Side-chain substitutions in a minibinder against an iron-sulfur cluster biosynthesis protein

A phenylalanine set in a loop, beside a surface of strands, is the most distinctive residue of the site considered here. It belongs to the target, an iron-sulfur cluster biosynthesis family protein from Bacillota. All structures and effects on binding described below are computed predictions, not measurements.

Target sequence: MKVTVKDAAVNELKRLLESTGKEYLRFEIGAKTCCDYIFTLIPSEKTDRDAEMEDSGIKFLIYEDIKDTYEEAIVDYVAEGFARGLKIELK

Starting binder, a helical design of 65 residues: SRERIRYYYKAFVVKLMQQGISPEEAVRIMDEAKARVEKLGIEDADEVFDFLEDTYNKTIARLNQ

This is the structural model for those sequences.
């Protein structure tokens, strides 16, 4: 799986790692809808279940058993409004 | 604008979860709201957003009672 971090997200991702003291951000399924998953990024340590990826100097994890389901993860940041925060899309 | 509606739906599910609601309940709440939107024939993304926001605000108000 390829990870693309948009420029707008870089500082927020670094802040999450610094505030928790973790080295990695793991893509985790936060919620399951009838036809889709909603992914979140959880500051974590690497386990033997994880595949590792990197973009923009930021290290990511995803569990090996779901890694090949997705070709790309896009991590963006919305600076203003209701949806302010990280925007995460796996496809 | 289906892409915007999908994004708004997911954003509201995440917001409910941030308020401490389980992922399963957050999905159920927003699925019910989305079903009502579809039943009413509302297709405009900004109107859908308003509907989902109303559902969110009512849910949070109920939790704070």
């Amino acid at each position: 799986m390829k990870v693309t971090v948009k420029d707008a997200a870089v500082n927020e991702l670094k802040r999450l790692l610094e505030s928790t003291g973790k080295e990695y951000l793991r893509f985790e399924i936060g919620a399951k809808t009838c036809c889709d998953y909603i992914f979140t990024l959880i500051p974590s340590e690497k386990t033997d279940r994880d595949a590792e990826m990197e973009d923009s100097g930021i290290k990511f994890l995803i569990y090996e058993d779901i890694k090949d389901t997705y070709e790309e993860a896009i991590v963006d940041y919305v600076a203003e409004g209701f949806a302010r925060g990280l925007k995460i899309e796996l496809k | 604008s289906r892409e915007r509606i999908r994004y708004y739906y997911k954003a509201f599910v995440v917001k409910l979860m941030q308020q401490g609601i389980s992922p399963e309940e957050a999905v159920r709440i927003m699925d019910e709201a989305k079903a009502r939107v579809e039943k009413l024939g509302i297709e405009d993304a900004d109107e859908v957003f308003d509907f989902l926001e109303d559902t969110y605000n009512k849910t949070i108000a109920r939790l704070n009672q």

Initially, the binder surrounds that phenylalanine, target F82, with A11, F12 and K15 of helix 1 and F49 of helix 3. Binder R6 and K10 form salt bridges with target D36, while P23 and V27 of helix 2 rest against target A31 and T33. Each variant is made from, and compared with, the best design so far, called the template. Substitutions are always in the binder, and target residues are marked as such.

1. The predicted outcome of F49E for engagement of the target is a large improvement. On helix 3, phenylalanine only lies against target F82, whereas glutamate keeps that contact and accepts a hydrogen bond from its backbone, which plausibly anchors the loop. Binder Y8 and A11 also gain contact with target A83, and E53 with target F82, although the R6 salt bridge is lost. This variant becomes the template.

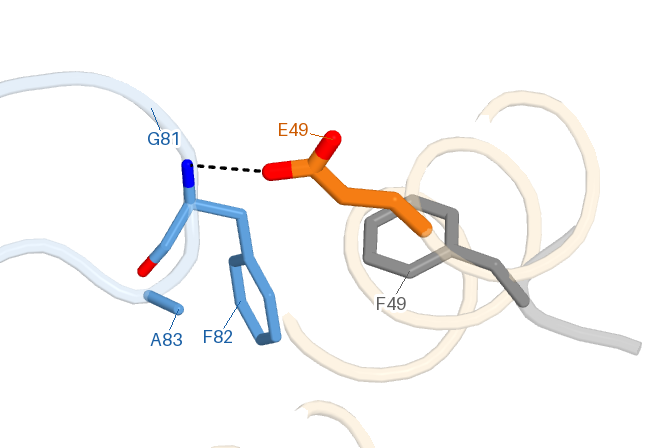
F49E, with the old side chain in gray, the new one in orange, and target G81, F82 and A83 in blue. These views use one predicted model apiece and draw its polar contacts as dashes; the description keeps to bonds found in a majority of the models.

2. Set against the template, the pair Y7H and A11S is predicted to roughly match it. On helix 1, histidine retains tyrosine's hydrogen bond to the backbone of target A83 and its contacts with target V78 and K87, while serine meets target A83 as alanine does. New salt bridges from E3 to target K87 and from R6 to target D36 bring no evident benefit, and the template stays.

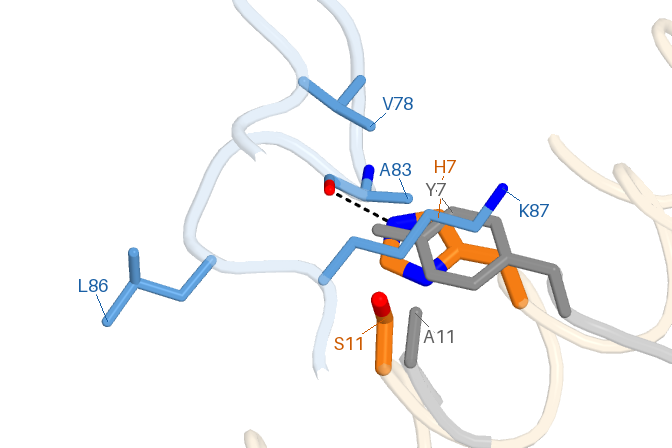
Y7H and A11S beside target V78, A83, L86 and K87.

3. In the K10M variant, the modelled interaction with the target is greatly weakened. Methionine, on helix 1, still lies against target D36 and I38 but cannot form lysine's salt bridge. Farther away, E49 loses its hydrogen bond and V27 leaves target T33. The contacts do not establish whether the charge, the new side chain's shape or these distant shifts matter most.

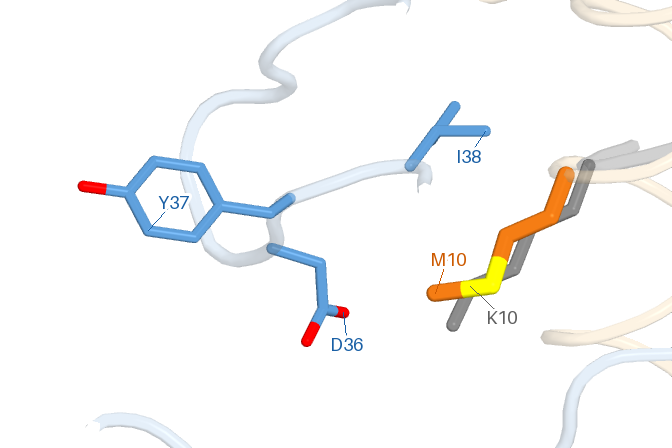
K10M with target D36, Y37 and I38.

4. For K10V with P23T, the computed verdict on binding is strongly unfavorable. Both introduce side chains branched near the backbone, which helices accommodate less readily, at positions facing target D36 and I38 (K10) and target A31 (P23). No reliable bound arrangement emerges, so the new contacts are unknown, and neither substitution can be blamed alone.

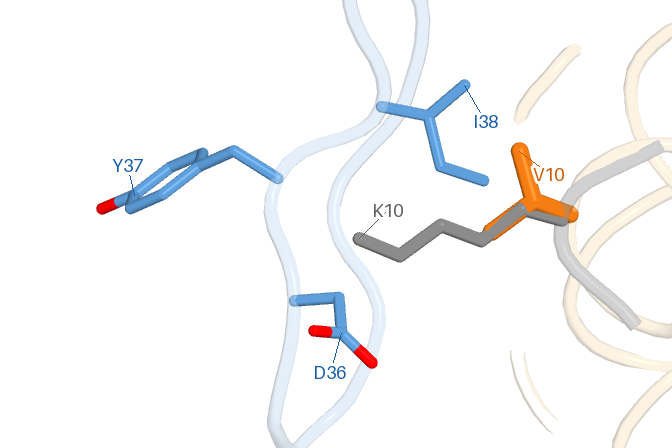
K10V near target D36, Y37 and I38.

5. The expected outcome of P23A for engagement is essentially no change. Alanine on helix 2 takes over proline's contact with target A31, suggesting that either small nonpolar side chain serves here. Binder M17 loses touch with target A31, and R6 regains its salt bridge. The template keeps proline.

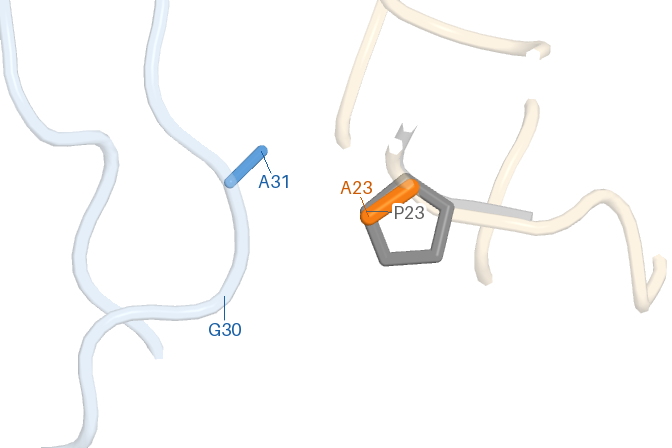
P23A opposite target G30 and A31.

6. Relative to the template, L52M is predicted to perform far worse. Leucine on helix 3 sits against target F82, but the more flexible methionine finds no lasting contact. The E49 hydrogen bond and the contact of Y8 with target A83 also disappear, although K15 gains a bond to the backbone of target F82. Leucine may help hold the surrounding side chains in place around the loop.

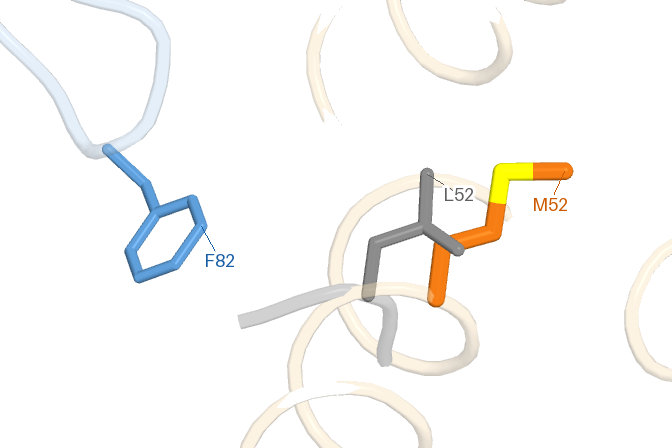
L52M next to target F82.

7. In the K15E variant, the predicted interaction is much weaker. Lysine on helix 1 lies along the ring-bearing target F82, and with glutamate the binder cannot be placed with confidence. A long, positive side chain probably suits an aromatic neighbor better than a shorter acid, which might also repel binder E49 and E53.

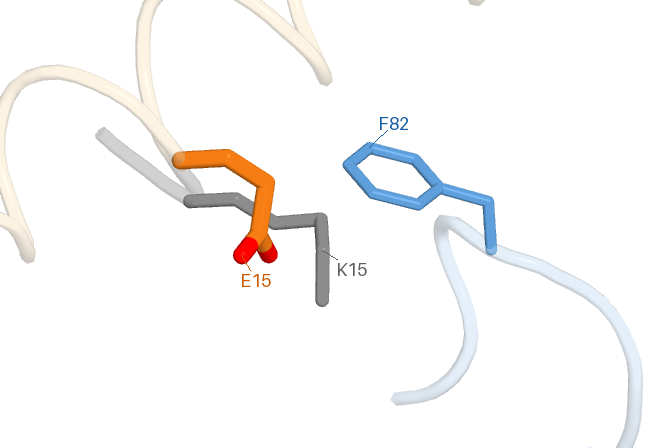
K15E alongside target F82.

8. Turning to V27A, the modelled binding verdict is unfavorable. Valine on helix 2 rests on target T33, whereas alanine only grazes target K32 and T33. Removing two methyl groups appears to leave this part of the interface underfilled, and valine is retained.

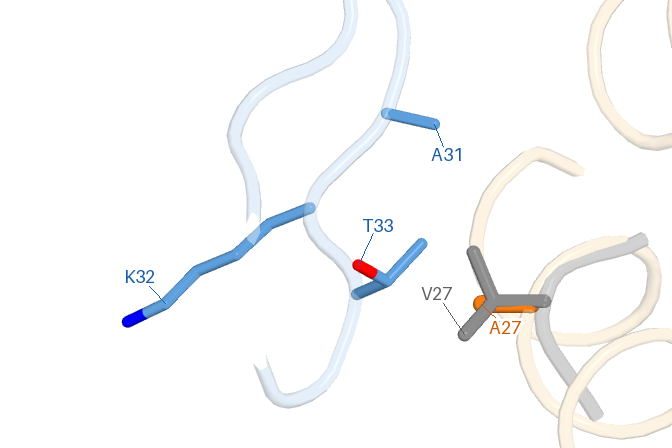
V27A facing target A31, K32 and T33.

9. The computed outcome of Y7D with A11L is a loss of engagement. Aspartate forms a salt bridge with target K87 but gives up tyrosine's contacts with target V78 and A83, including the backbone hydrogen bond. Leucine reaches both of those residues, and K15 and E49 gain bonds to the loop backbone. These gains may fail to replace the ring at position 7, though a cost from the bulkier leucine cannot be excluded.

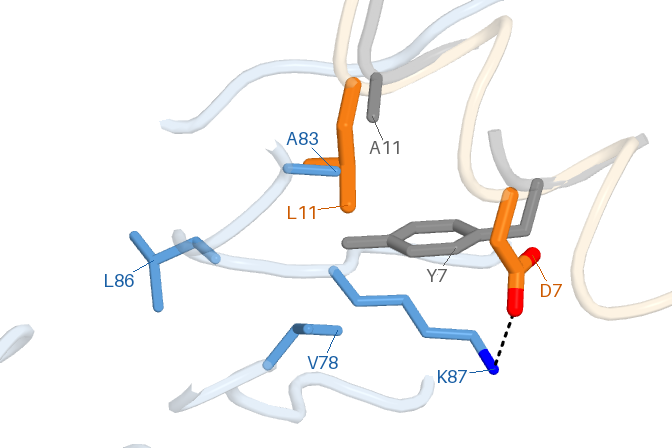
Y7D and A11L with target V78, A83, L86 and K87.

10. The set Y8I, E49I and L52E is predicted to fall far short of the template. All three original residues lean on target F82 or A83, and their replacements merely brush the loop. Isoleucine cannot make the E49 hydrogen bond, and glutamate at 52 places a charge near a nonpolar ring. Either could contribute, as could the loss of Y8.

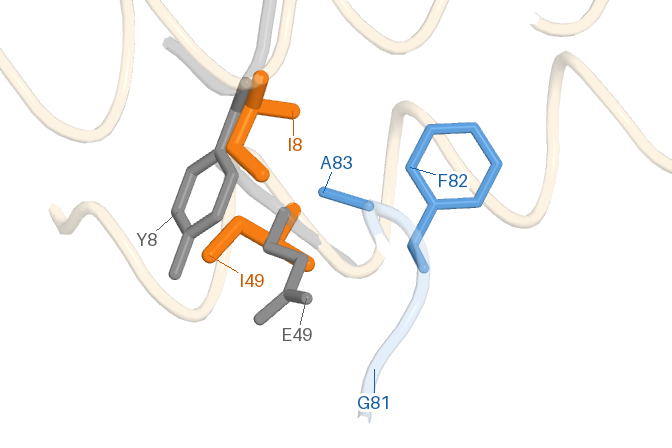
E49I and Y8I around target G81, F82 and A83.

11. In the variant combining F12M, V13A and M17F, the modelled interaction is severely weakened. In the template these helix 1 residues cover target F82, target I38, and target G30 and A31, respectively. No dependable complex is obtained afterward. Lost nonpolar surface at 12 and 13 and crowding at 17 are possible causes that cannot be separated.

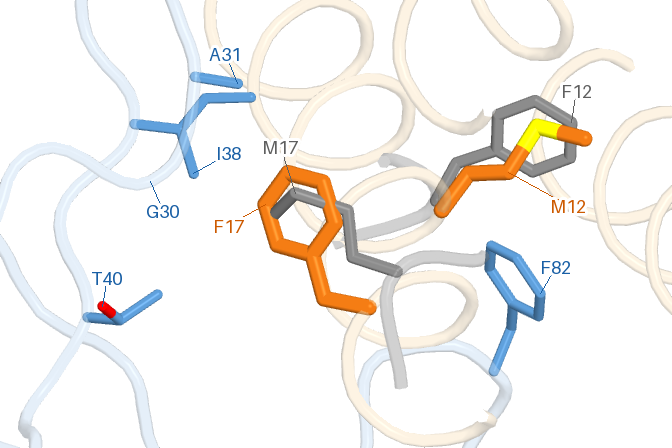
M17F and F12M with target G30, A31, I38, T40 and F82.

12. For Y7H with K10A, the predicted binding verdict is favorable. Histidine keeps the hydrogen bond to the backbone of target A83 and the contact with target K87. Alanine touches target I38 but leaves target D36, so the K10 salt bridge is dispensable in this setting. Elsewhere, E3 meets target K87 and E89, and K15 bonds to the backbone of target F82, while V27 leaves target T33. A small residue at 10 may let helix 1 settle differently, as methionine would not, but neither substitution is tested alone. Both enter the template.

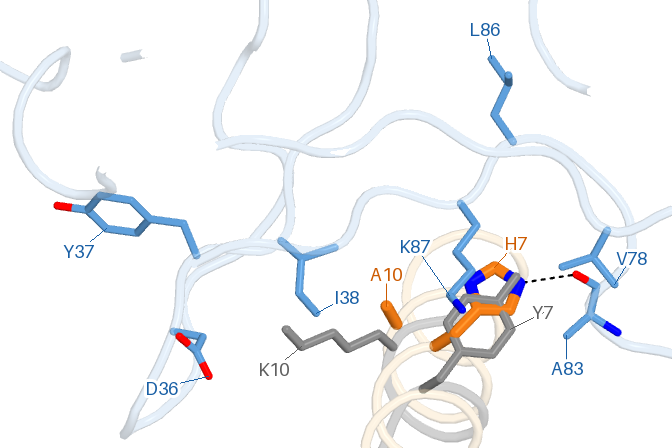
Y7H and K10A among target D36, I38, V78, A83 and K87.

13. The expected outcome of E49S with L52M is a large loss of engagement. In the new template, E49 bonds to the backbone of both target F82 and A83, while L52 only skims target F82. Neither replacement holds a steady contact. Serine is probably too short to reach the loop, but L52M is damaging by itself in variant 6 and may share the responsibility.

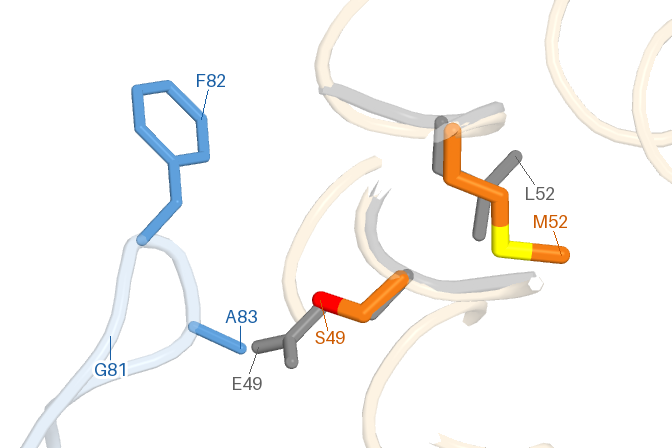
E49S and L52M near target G81, F82 and A83.

14. Compared with the template, the set H7S, V14L and E53K is predicted to do far worse. It removes the ring that bonds to target A83, enlarges a residue lightly touching target I38 and T40, and reverses a charge beside target F82. The binder's placement becomes too uncertain to show which change matters.

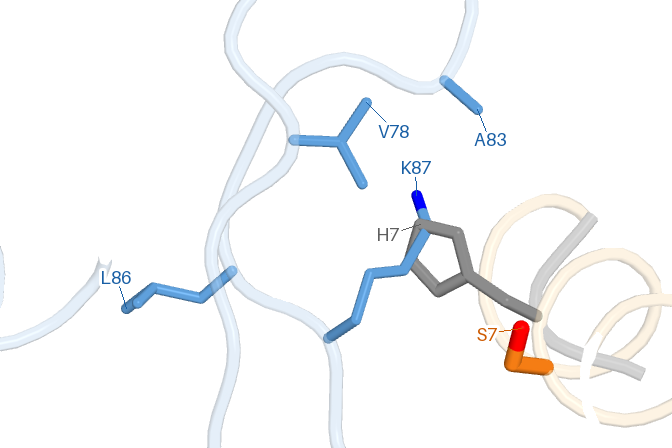
H7S beside target V78, A83, L86 and K87.

15. In the R6M and F12Y variant, the computed interaction is sharply weakened. Beforehand, R6 makes only marginal contact with target D36 and F12 presses against target F82; afterward, no trustworthy arrangement is found. The added hydroxyl may be poorly accommodated beside the target ring, although removing the arginine could also be responsible.

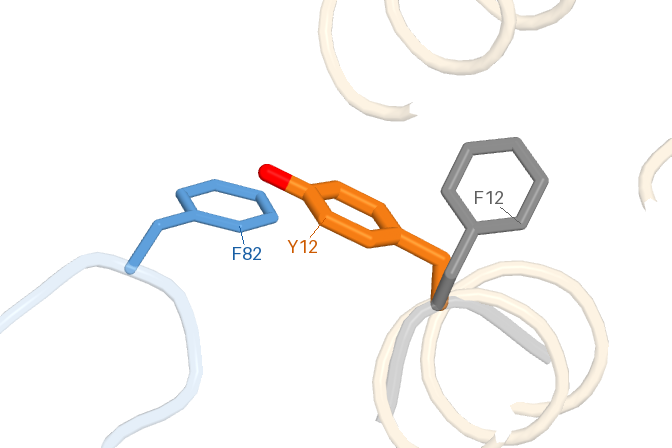
F12Y next to target F82.

16. Considering Y8V, M17L and Q18E together, the modelled binding verdict is favorable. Valine has less contact with target A83 than tyrosine, leucine replaces methionine against target G30, and position 18 has no stable partner either way. Also on helix 1, V14 settles onto target T40 while A10 leaves target I38. These modest shifts do not clearly explain the gain, and all three substitutions are carried into the template.

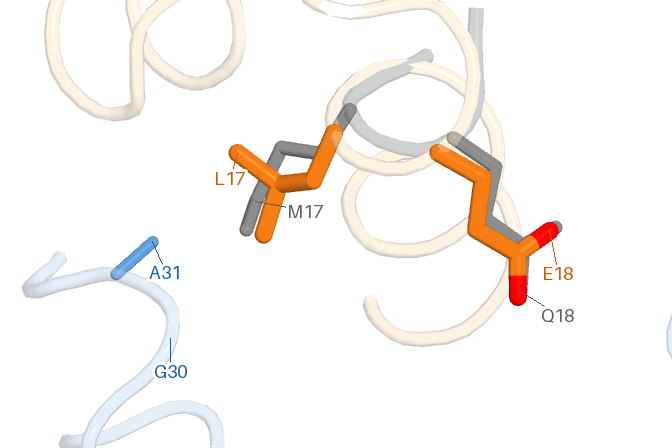
M17L and Q18E with target G30 and A31.

17. The predicted outcome of K15R for engagement is little or no change. Arginine reproduces both lysine's packing against target F82 and its backbone hydrogen bond, consistent with a preference for a long, positive side chain. It also approaches the like charge of target R84, and V14 loses contact with target T40. The template keeps lysine.

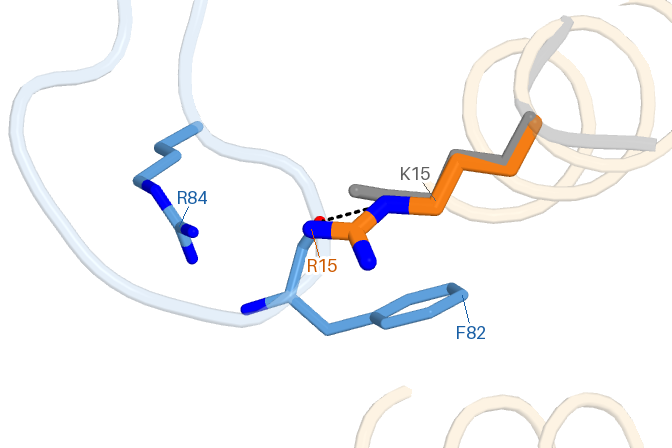
K15R alongside target F82 and R84.

18. The set E3P, F12L and E53S is predicted to underperform the template. Near the start of helix 1, E3 contacts target K87 and E89, whereas proline scarcely reaches target K87. Leucine and serine both still touch target F82, but R6 and K15 lose their hydrogen bonds to the backbone of target I88 and F82, respectively. Those losses may outweigh any relief of repulsion from target E89, though no single substitution is isolated.

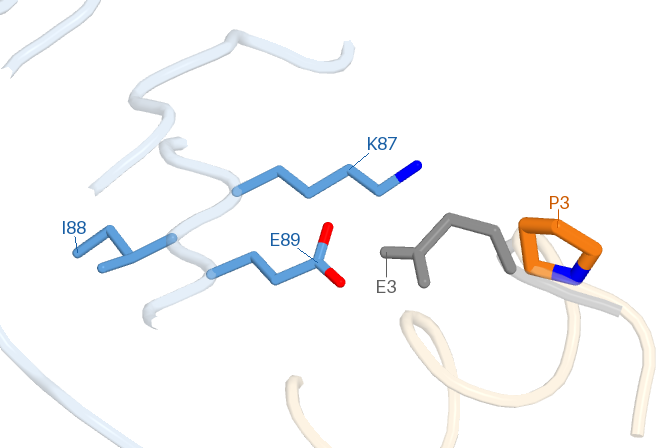
E3P opposite target K87, I88 and E89.

The best design overall is variant 16, which carries Y7H, Y8V, K10A, M17L, Q18E and F49E. It is predicted to engage the target far better than the starting binder, and its interface is modelled with confidence.

Its sequence: SRERIRHVYAAFVVKLLEQGISPEEAVRIMDEAKARVEKLGIEDADEVEDFLEDTYNKTIARLNQ

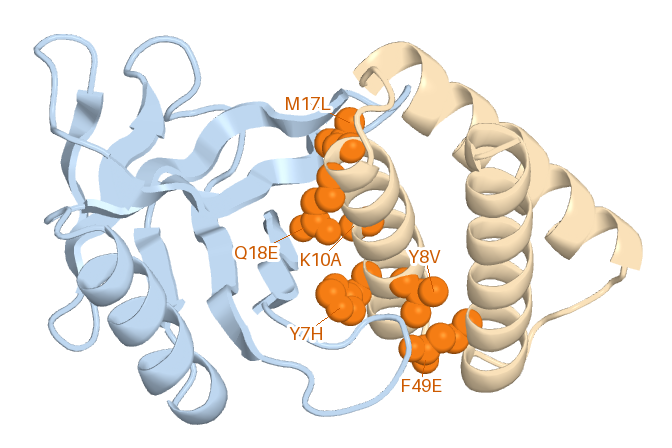
The whole final complex, with the target in pale blue, the binder in pale orange and the side chains that differ from the start as orange spheres.

The predictions favor, above all, a binder that encloses target F82 and hydrogen bonds to the backbone of its loop. Glutamate at 49 has the clearest support, since it gives a large gain alone. Binder F12, E53 and Y56 pack around the target ring, together with a long, positive lysine or arginine at 15. Leucine is preferred to methionine at 52. At position 7, histidine or tyrosine can bond to the backbone of target A83 while resting on target K87.

Along the target's strands and the adjoining loop, the favored contacts are mostly nonpolar: V13 on target I38, V14 on target T40, L17 on target G30, proline or alanine at 23 on target A31, and M30 on target T33. Alanine at 10 is favored in company with H7, and extra salt bridges to target D36 or K87 offer no reliable advantage. The predictions argue against methionine at 10, an acid at 15, trimming V27 to alanine, and combinations that remove E49 or the ring at 7, or that replace F12.